Designing an antibody Fv against the RCK C-terminal domain of TrkA

The starting design is an antibody Fv modelled against the RCK C-terminal domain of TrkA, a potassium uptake protein from Haemophilus influenzae.

Target sequence: KNVATLRHGIAEAIEIVAHGNVNTSNIVGRKIGELRLPMGIIIGALLRGNDVIIARRQVIIEEGDHIVIYLSDKKNVPEIEKLFQP

Starting design: VH: EVQLVESGGGLVKPGGSLRLSCAASGFTFSSHYMHWVRQTPEKRLEWVATINQGGDRTYFPDSVKGRFTISRDNAKNSLYLQMNSLRAEDTAVYYCARFGRVDPKSGYYAMDVWGQGTTVTVSS VL: DIVMTQTPLSLSVTPGQPASISCKSSQRLLDNNYDDDPNWYLQKPGQSPQLLIYYASNRASGVPDRFSGSGSGTDFTLKISRVEAEDVGVYYCMQDLGDTITFGGGTKVEIK

The predicted pose of the binder on its target:
Amino acid sequence: KNVATLRHGIAEAIEIVAHGNVNTSNIVGRKIGELRLPMGIIIGALLRGNDVIIARRQVIIEEGDHIVIYLSDKKNVPEIEKLFQP
Amino acid sequence: EVQLVESGGGLVKPGGSLRLSCAASGFTFSSHYMHWVRQTPEKRLEWVATINQGGDRTYFPDSVKGRFTISRDNAKNSLYLQMNSLRAEDTAVYYCARFGRVDPKSGYYAMDVWGQGTTVTVSS
Amino acid sequence: DIVMTQTPLSLSVTPGQPASISCKSSQRLLDNNYDDDPNWYLQKPGQSPQLLIYYASNRASGVPDRFSGSGSGTDFTLKISRVEAEDVGVYYCMQDLGDTITFGGGTKVEIK
């Protein structure tokens, strides 16, 4: 939803809201350590209410989290948005 | 108030099968990953299985992969471990453990609640 | 697999004195750009394990402040500033780095 360009246009950071639940989402309810994201895609943090949660392996993505994602190739944005939507 | 109670342990011969149960209460069972961890007679702790909230993702160490199956019934707040082709080295106290959020600010999860265990003895 | 090596295997401590337990991992607890650090558990006699420390240095709810954890990389330490009778038991470190979870071999703490 929000996009920031990094490293002189080589990489980008985006913010996507996690929607759905464990039954409808590919991401909600998933432990970060078990995710197998496409190459060049890294979750940096989750914004949960007023908390900034660093993407550590034993963190679980919850509905409503604003997920900050680093991308090395902005062509992947549509694929990422599809993965994070219910 | 949060409680996990294992059952189904017993004596079984090598090559046999046994099914363990874990009854959960005091929390929203369906919202948690669950684990089985066993403690050998030598007091070593060994992870045995993990299952996600919906039961569609499971994980096992090589030592039990292909022999053990983990499942859950969220309507009954129950976790199961099916153990087949049992060996003497599977003798242990088996615990179920909840993977719970231990810190809201960091979002970190850990095995924060364990049951009292059920004993499995594999012997001729 | 990651091996978690604890030392010493046992400690006999005079009440009120400090204790220190080491846990070393065979490799850094970092996989695919996401890190973790060990948790620590105490198993008191006749009881199931209980969480003491998570992510190397954070005390779980209700754990007295005489327990502290530290370390980074591959070297981690649990310290008890003043050992009390209720601290007797076996201490385990644990790592979870994706598709495997491994525990240290345990350190038995006794009062002498």

All structures and binding outcomes here are computed, not measured. Numbering is sequential along each chain. Binder residues are marked VH or VL, and unmarked residues are the target's.

VH Tyr33 lies against Lys31, Glu34 and Ile60, while VH Phe99 and VH Tyr109 also cover Ile60. The first VL loop surrounds Arg57 and reaches a hydrophobic patch around Ile42, and VL Asp96 pairs with Lys31. Each design is compared with its parent, the best design so far.

1. Carrying VH Y109H, the design is predicted to bind far more weakly than the parent. Histidine keeps the backbone hydrogen bond to Gln58 and the Ile60 contact but loses the hydrogen bond to Glu62, and VH Tyr33 releases Lys31. These losses may together explain the drop. The parent stays.

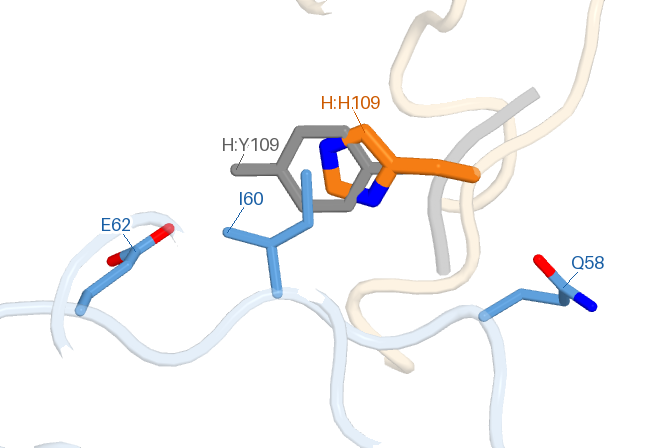
VH Y109H beside Gln58, Ile60 and Glu62, with the old side chain gray, the new one orange and target residues blue. Only one of the repeated predictions is pictured each time, with dashes for its possible hydrogen bonds; only those that persist from model to model count as bonds in the text.

2. In the presence of VH P104K, predicted binding appears enhanced. The proline, in CDR-H3, only grazes Asp51 and Ile53, whereas the long, positive lysine forms a salt bridge with Asp51, the likely source of the gain. This design becomes the parent.

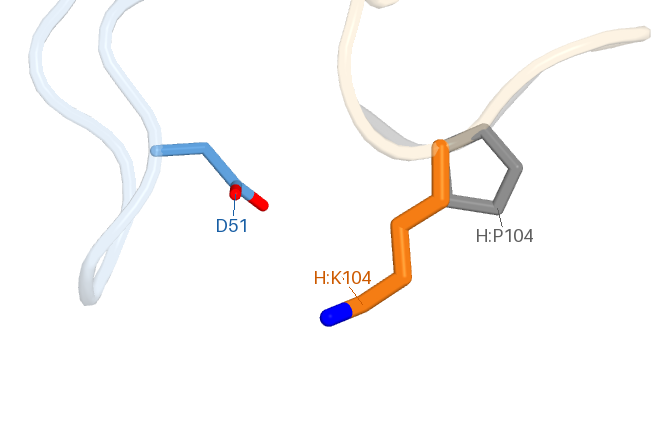
VH P104K beside the target's Asp51.

3. Applied to this parent, VH K104V + VL Y34L + VL D36T is predicted to be detrimental to binding. Valine gives up the Asp51 salt bridge. Leucine contacts Arg57 but loses tyrosine's packing with Ile32, Ile42, Ile43 and Ala55 and its hydrogen bond to the Ile43 backbone. Threonine retains a hydrogen bond to Gln58. No single cause is isolated, and the set is dropped.

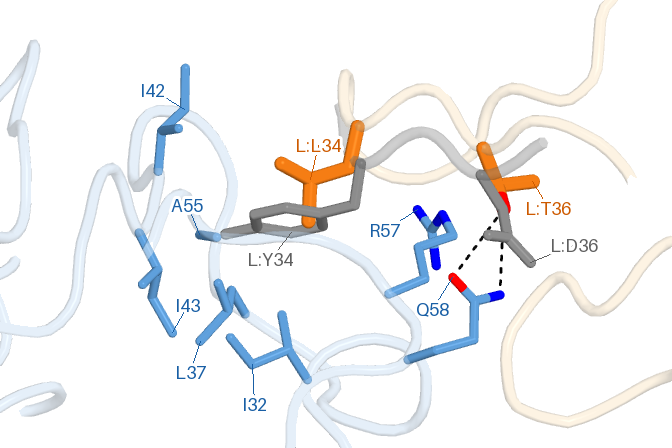
VL Y34L + VL D36T among Ile32, Leu37, Ile42, Ile43, Ala55, Arg57 and Gln58.

4. The modelled interface for VH Y33K + VH R57K + VH K105F is likely far worse than the parent's. In the parent, VH Tyr33 hydrogen-bonds to Glu34 and the Lys31 backbone, VH Arg57 rests against Arg30, and VH Lys105 skims the strand around Val52. The mutant cannot be placed reliably, so its contacts are unknown. Losing the aromatic ring is one plausible cause. The parent stays.

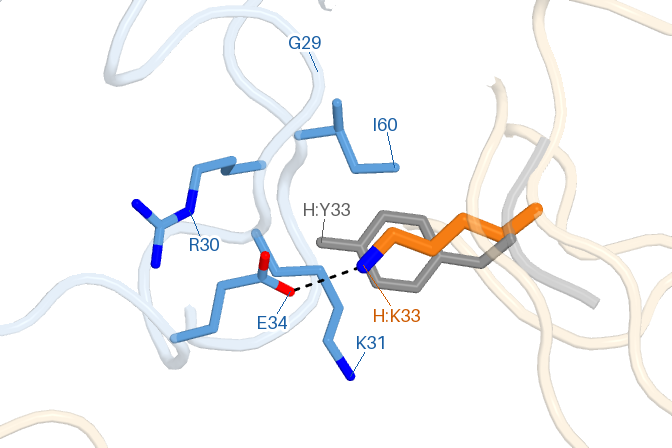
VH Y33K with Gly29, Arg30, Lys31, Glu34 and Ile60.

5. Carrying VL D36N, the design is expected to be a much weaker binder than the parent. The neutral amide, in CDR-L1, still touches Gln58 but loses aspartate's hydrogen bond to it and the contact with Arg57. The salt bridge from VL Asp96 to Lys31 also goes, so the cost may be partly indirect. The mutation is not kept.

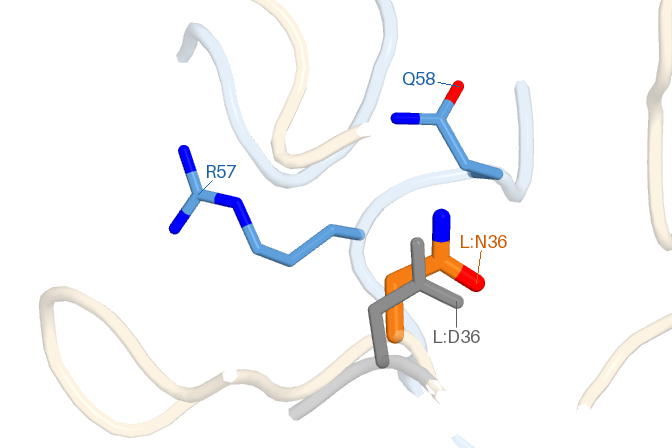
VL D36N beside the target's Arg57 and Gln58.

6. With VL D36T present, predicted binding appears about unchanged. Threonine keeps the Arg57 contact and the Gln58 hydrogen bond, suggesting that these matter more here than a negative charge. It also points to the other mutations as the likelier trouble in design 3. The parent stays.

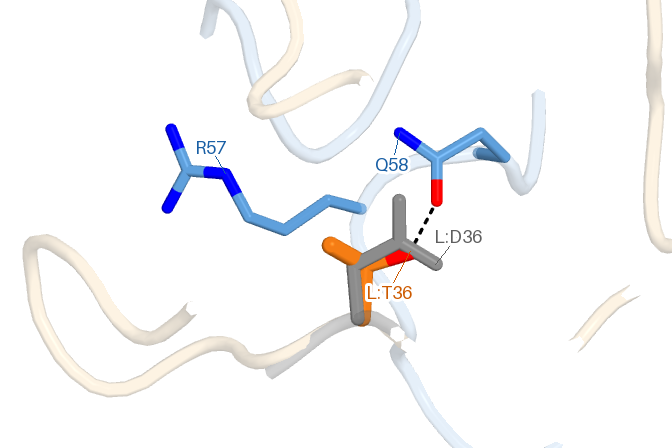
VL D36T beside the target's Arg57 and Gln58.

7. VH R57D is predicted to be detrimental to binding. The CDR-H2 arginine lies against Arg30 despite their like charges. Aspartate makes a salt bridge there but sits near the negative Glu34, while VH Gln53 loses its hydrogen bond to the Gly29 backbone. The reversal seems to trade one repulsion for another, and it is dropped.

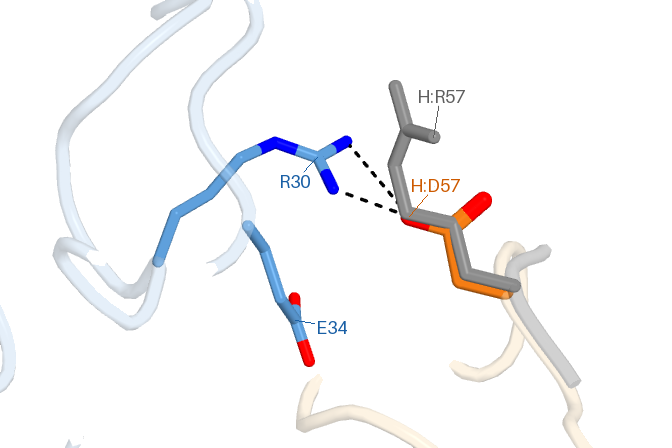
VH R57D with the target's Arg30 and Glu34.

8. The computed interface for VH F99L is probably worse than the parent's, though this is uncertain. Phenylalanine spans Lys31, Gln58 and Ile60, whereas leucine only brushes Lys31 and Ile60. The broad ring appears to fill this space better, and it is retained.

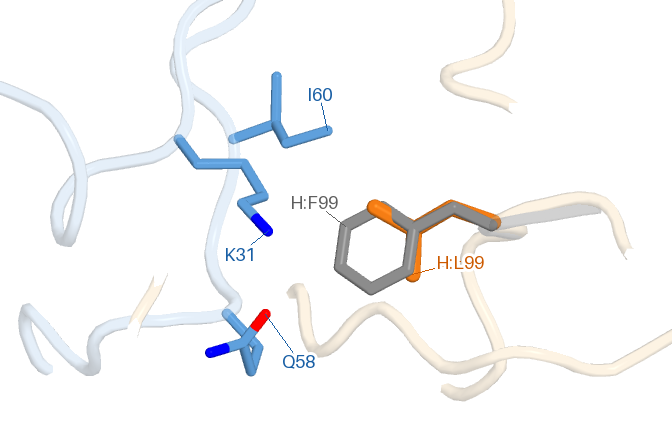
VH F99L with Lys31, Gln58 and Ile60.

9. Carrying VH Y59H + VL D35E + VL D96S, the design is predicted to bind more weakly than the parent. Histidine gains a hydrogen bond to Glu34, but glutamate loses the backbone hydrogen bond to Arg57. Serine bonds to Gln58 yet cannot replace the salt bridge to Lys31. Either loss could outweigh the gain, and the parent stays.

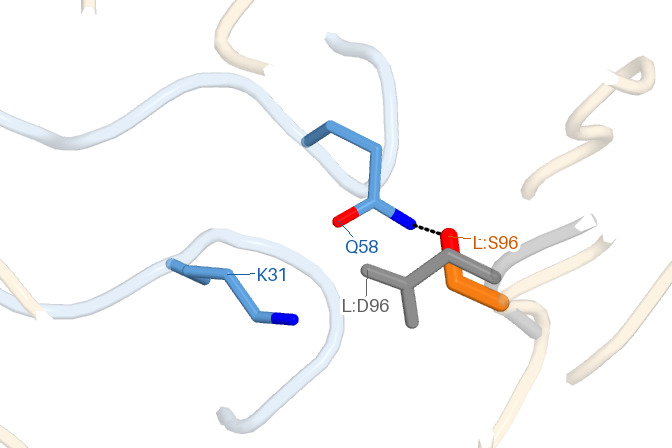
VL D96S with Lys31 and Gln58.

10. In the presence of VH G54A + VL L29P + VL N33V, modelled binding appears enhanced. Alanine just reaches Asn23 and proline settles against Arg57, both from positions previously without steady contact. Valine offers Ile42 a nonpolar partner in place of an amide. Nearby, VL Asp36 trades its Gln58 hydrogen bond for a salt bridge to Arg57. The credit cannot be divided, and all three mutations enter the new parent.

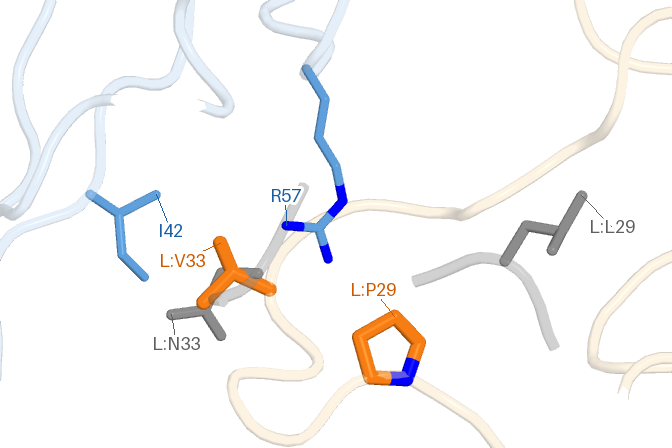
VL N33V + VL L29P with the target's Ile42 and Arg57.

11. Applied to this parent, VH Y33Q + VH R57D + VH K105Y is predicted to be highly detrimental to binding. The replaced residues contact, respectively, the surface around Lys31, Arg30 and, faintly, the strand around Val52. No dependable placement emerges to show new contacts. As in design 4, removing VH Tyr33 is a suspected but unisolated cause. The set is dropped.

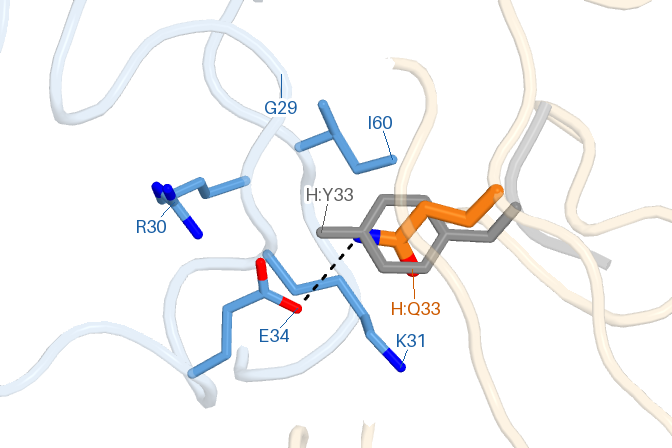
VH Y33Q with Gly29, Arg30, Lys31, Glu34 and Ile60.

12. The predicted interface for VH S106I + VH Y109F + VL D36W is likely worse than the parent's. Isoleucine, like serine, makes only glancing contacts, and phenylalanine preserves tyrosine's contacts with Gln58 and Ile60. Tryptophan replaces the Arg57 salt bridge with packing, which may be the cost, although it is not tested alone. The parent stays.

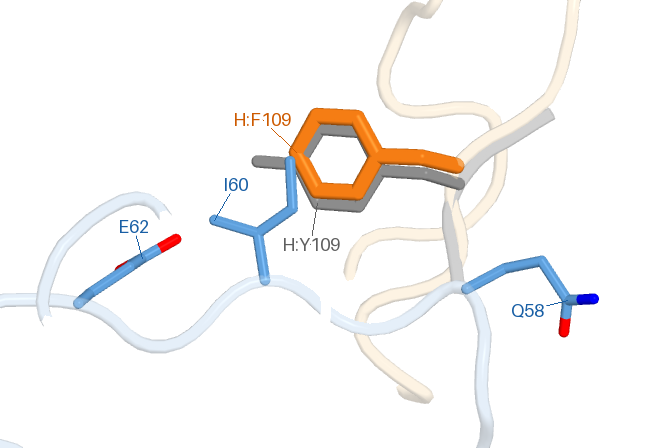
VH Y109F with Gln58, Ile60 and Glu62.

13. Carrying VL N32S, the design is expected to be a weaker binder than the parent. Asparagine has no stable target contact, and serine hardly reaches Arg57. Contacts elsewhere are both gained and lost, and do not explain the result. The mutation is dropped.

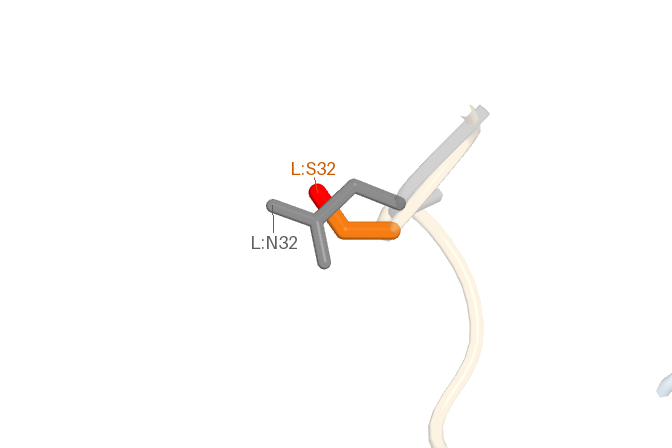
VL N32S, with no target residue close enough to draw.

14. With VH D56N + VL D36N + VL A60F present, predicted binding appears slightly enhanced. VH Asn56 newly brushes Val22 and Asn23, and VH Ala54 now rests on Val22. VL Asn36 gives up the Arg57 salt bridge, and VL position 60 remains without steady contact. Unlike in design 5, VL Asp36 has no Gln58 hydrogen bond to lose, which may explain why asparagine is tolerated. The source of the small gain is unclear, but this design becomes the parent.

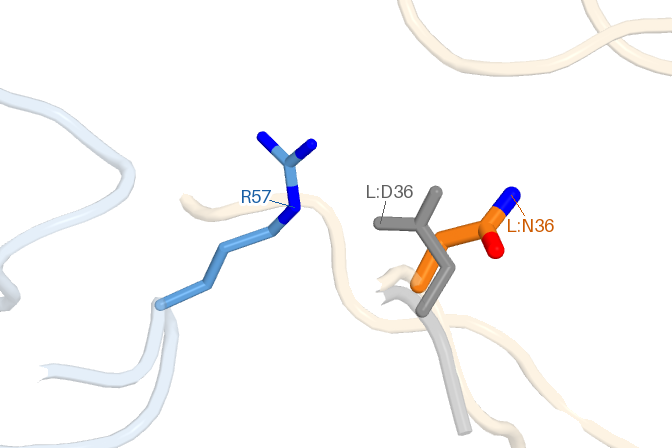
VL D36N beside the target's Arg57.

15. Applied to this parent, VH Y109S + VL V33N + VL F60A is predicted to be roughly neutral for binding. Serine loses the Ile60 contact but keeps the backbone hydrogen bond to Gln58. Both VL mutations restore starting residues, with asparagine still against Ile42 and alanine out of contact. The ring at VH 109 may be dispensable here, or the reversions may compensate. The parent stays.

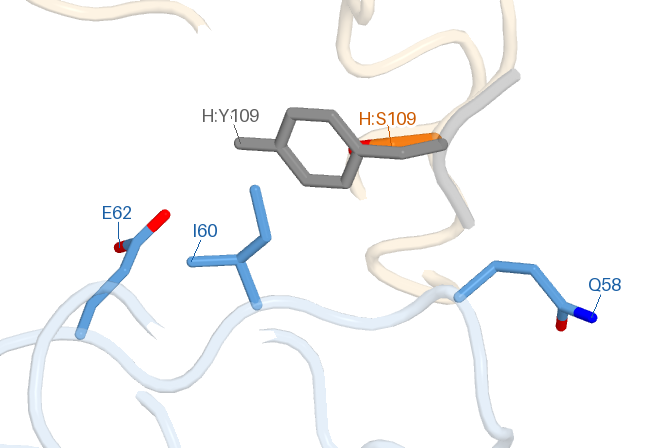
VH Y109S with Gln58, Ile60 and Glu62.

The best design overall is design 14, which has a confidently modelled interface and is predicted to bind far better than the start. It carries VH G54A + VH D56N + VH P104K + VL L29P + VL N33V + VL D36N + VL A60F.

Final design: VH: EVQLVESGGGLVKPGGSLRLSCAASGFTFSSHYMHWVRQTPEKRLEWVATINQAGNRTYFPDSVKGRFTISRDNAKNSLYLQMNSLRAEDTAVYYCARFGRVDKKSGYYAMDVWGQGTTVTVSS VL: DIVMTQTPLSLSVTPGQPASISCKSSQRPLDNVYDNDPNWYLQKPGQSPQLLIYYASNRFSGVPDRFSGSGSGTDFTLKISRVEAEDVGVYYCMQDLGDTITFGGGTKVEIK

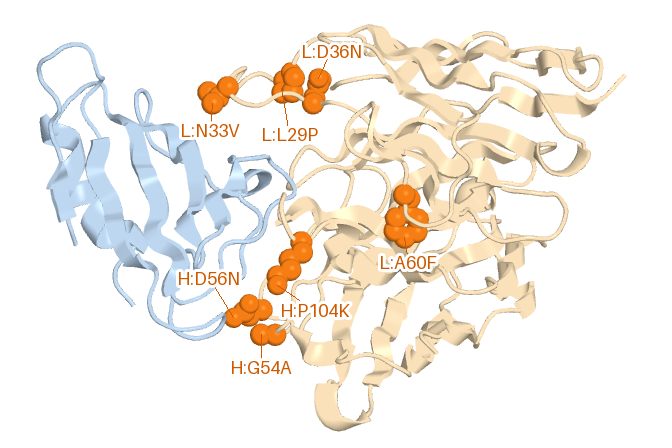
The final complex, with the target pale blue, the binder pale orange and side chains that differ from the start as orange spheres.

The predictions favor aromatic side chains over Lys31 and Ile60: tyrosine at VH 33, though it is only changed in combination, and probably phenylalanine at VH 99. VH 109 bonds to Gln58 through its backbone, and its side-chain needs seem to depend on context. Lysine at VH 104 helps when introduced, although its Asp51 salt bridge does not persist in the final model.

In VL, the favored designs keep Asp96 opposite the target's Lys31 and Tyr34 on the target's hydrophobic patch. They surround the target's Arg57 with the charge of VL Asp31, the ring of VL Pro29 and backbone hydrogen bonds. The predictions disfavor histidine at VH 109, serine at VL 32, and aspartate at VH 57, where the target presents both charges. Asparagine at VL 36 is costly in one parent and tolerated in another, so it must be judged with its neighbors.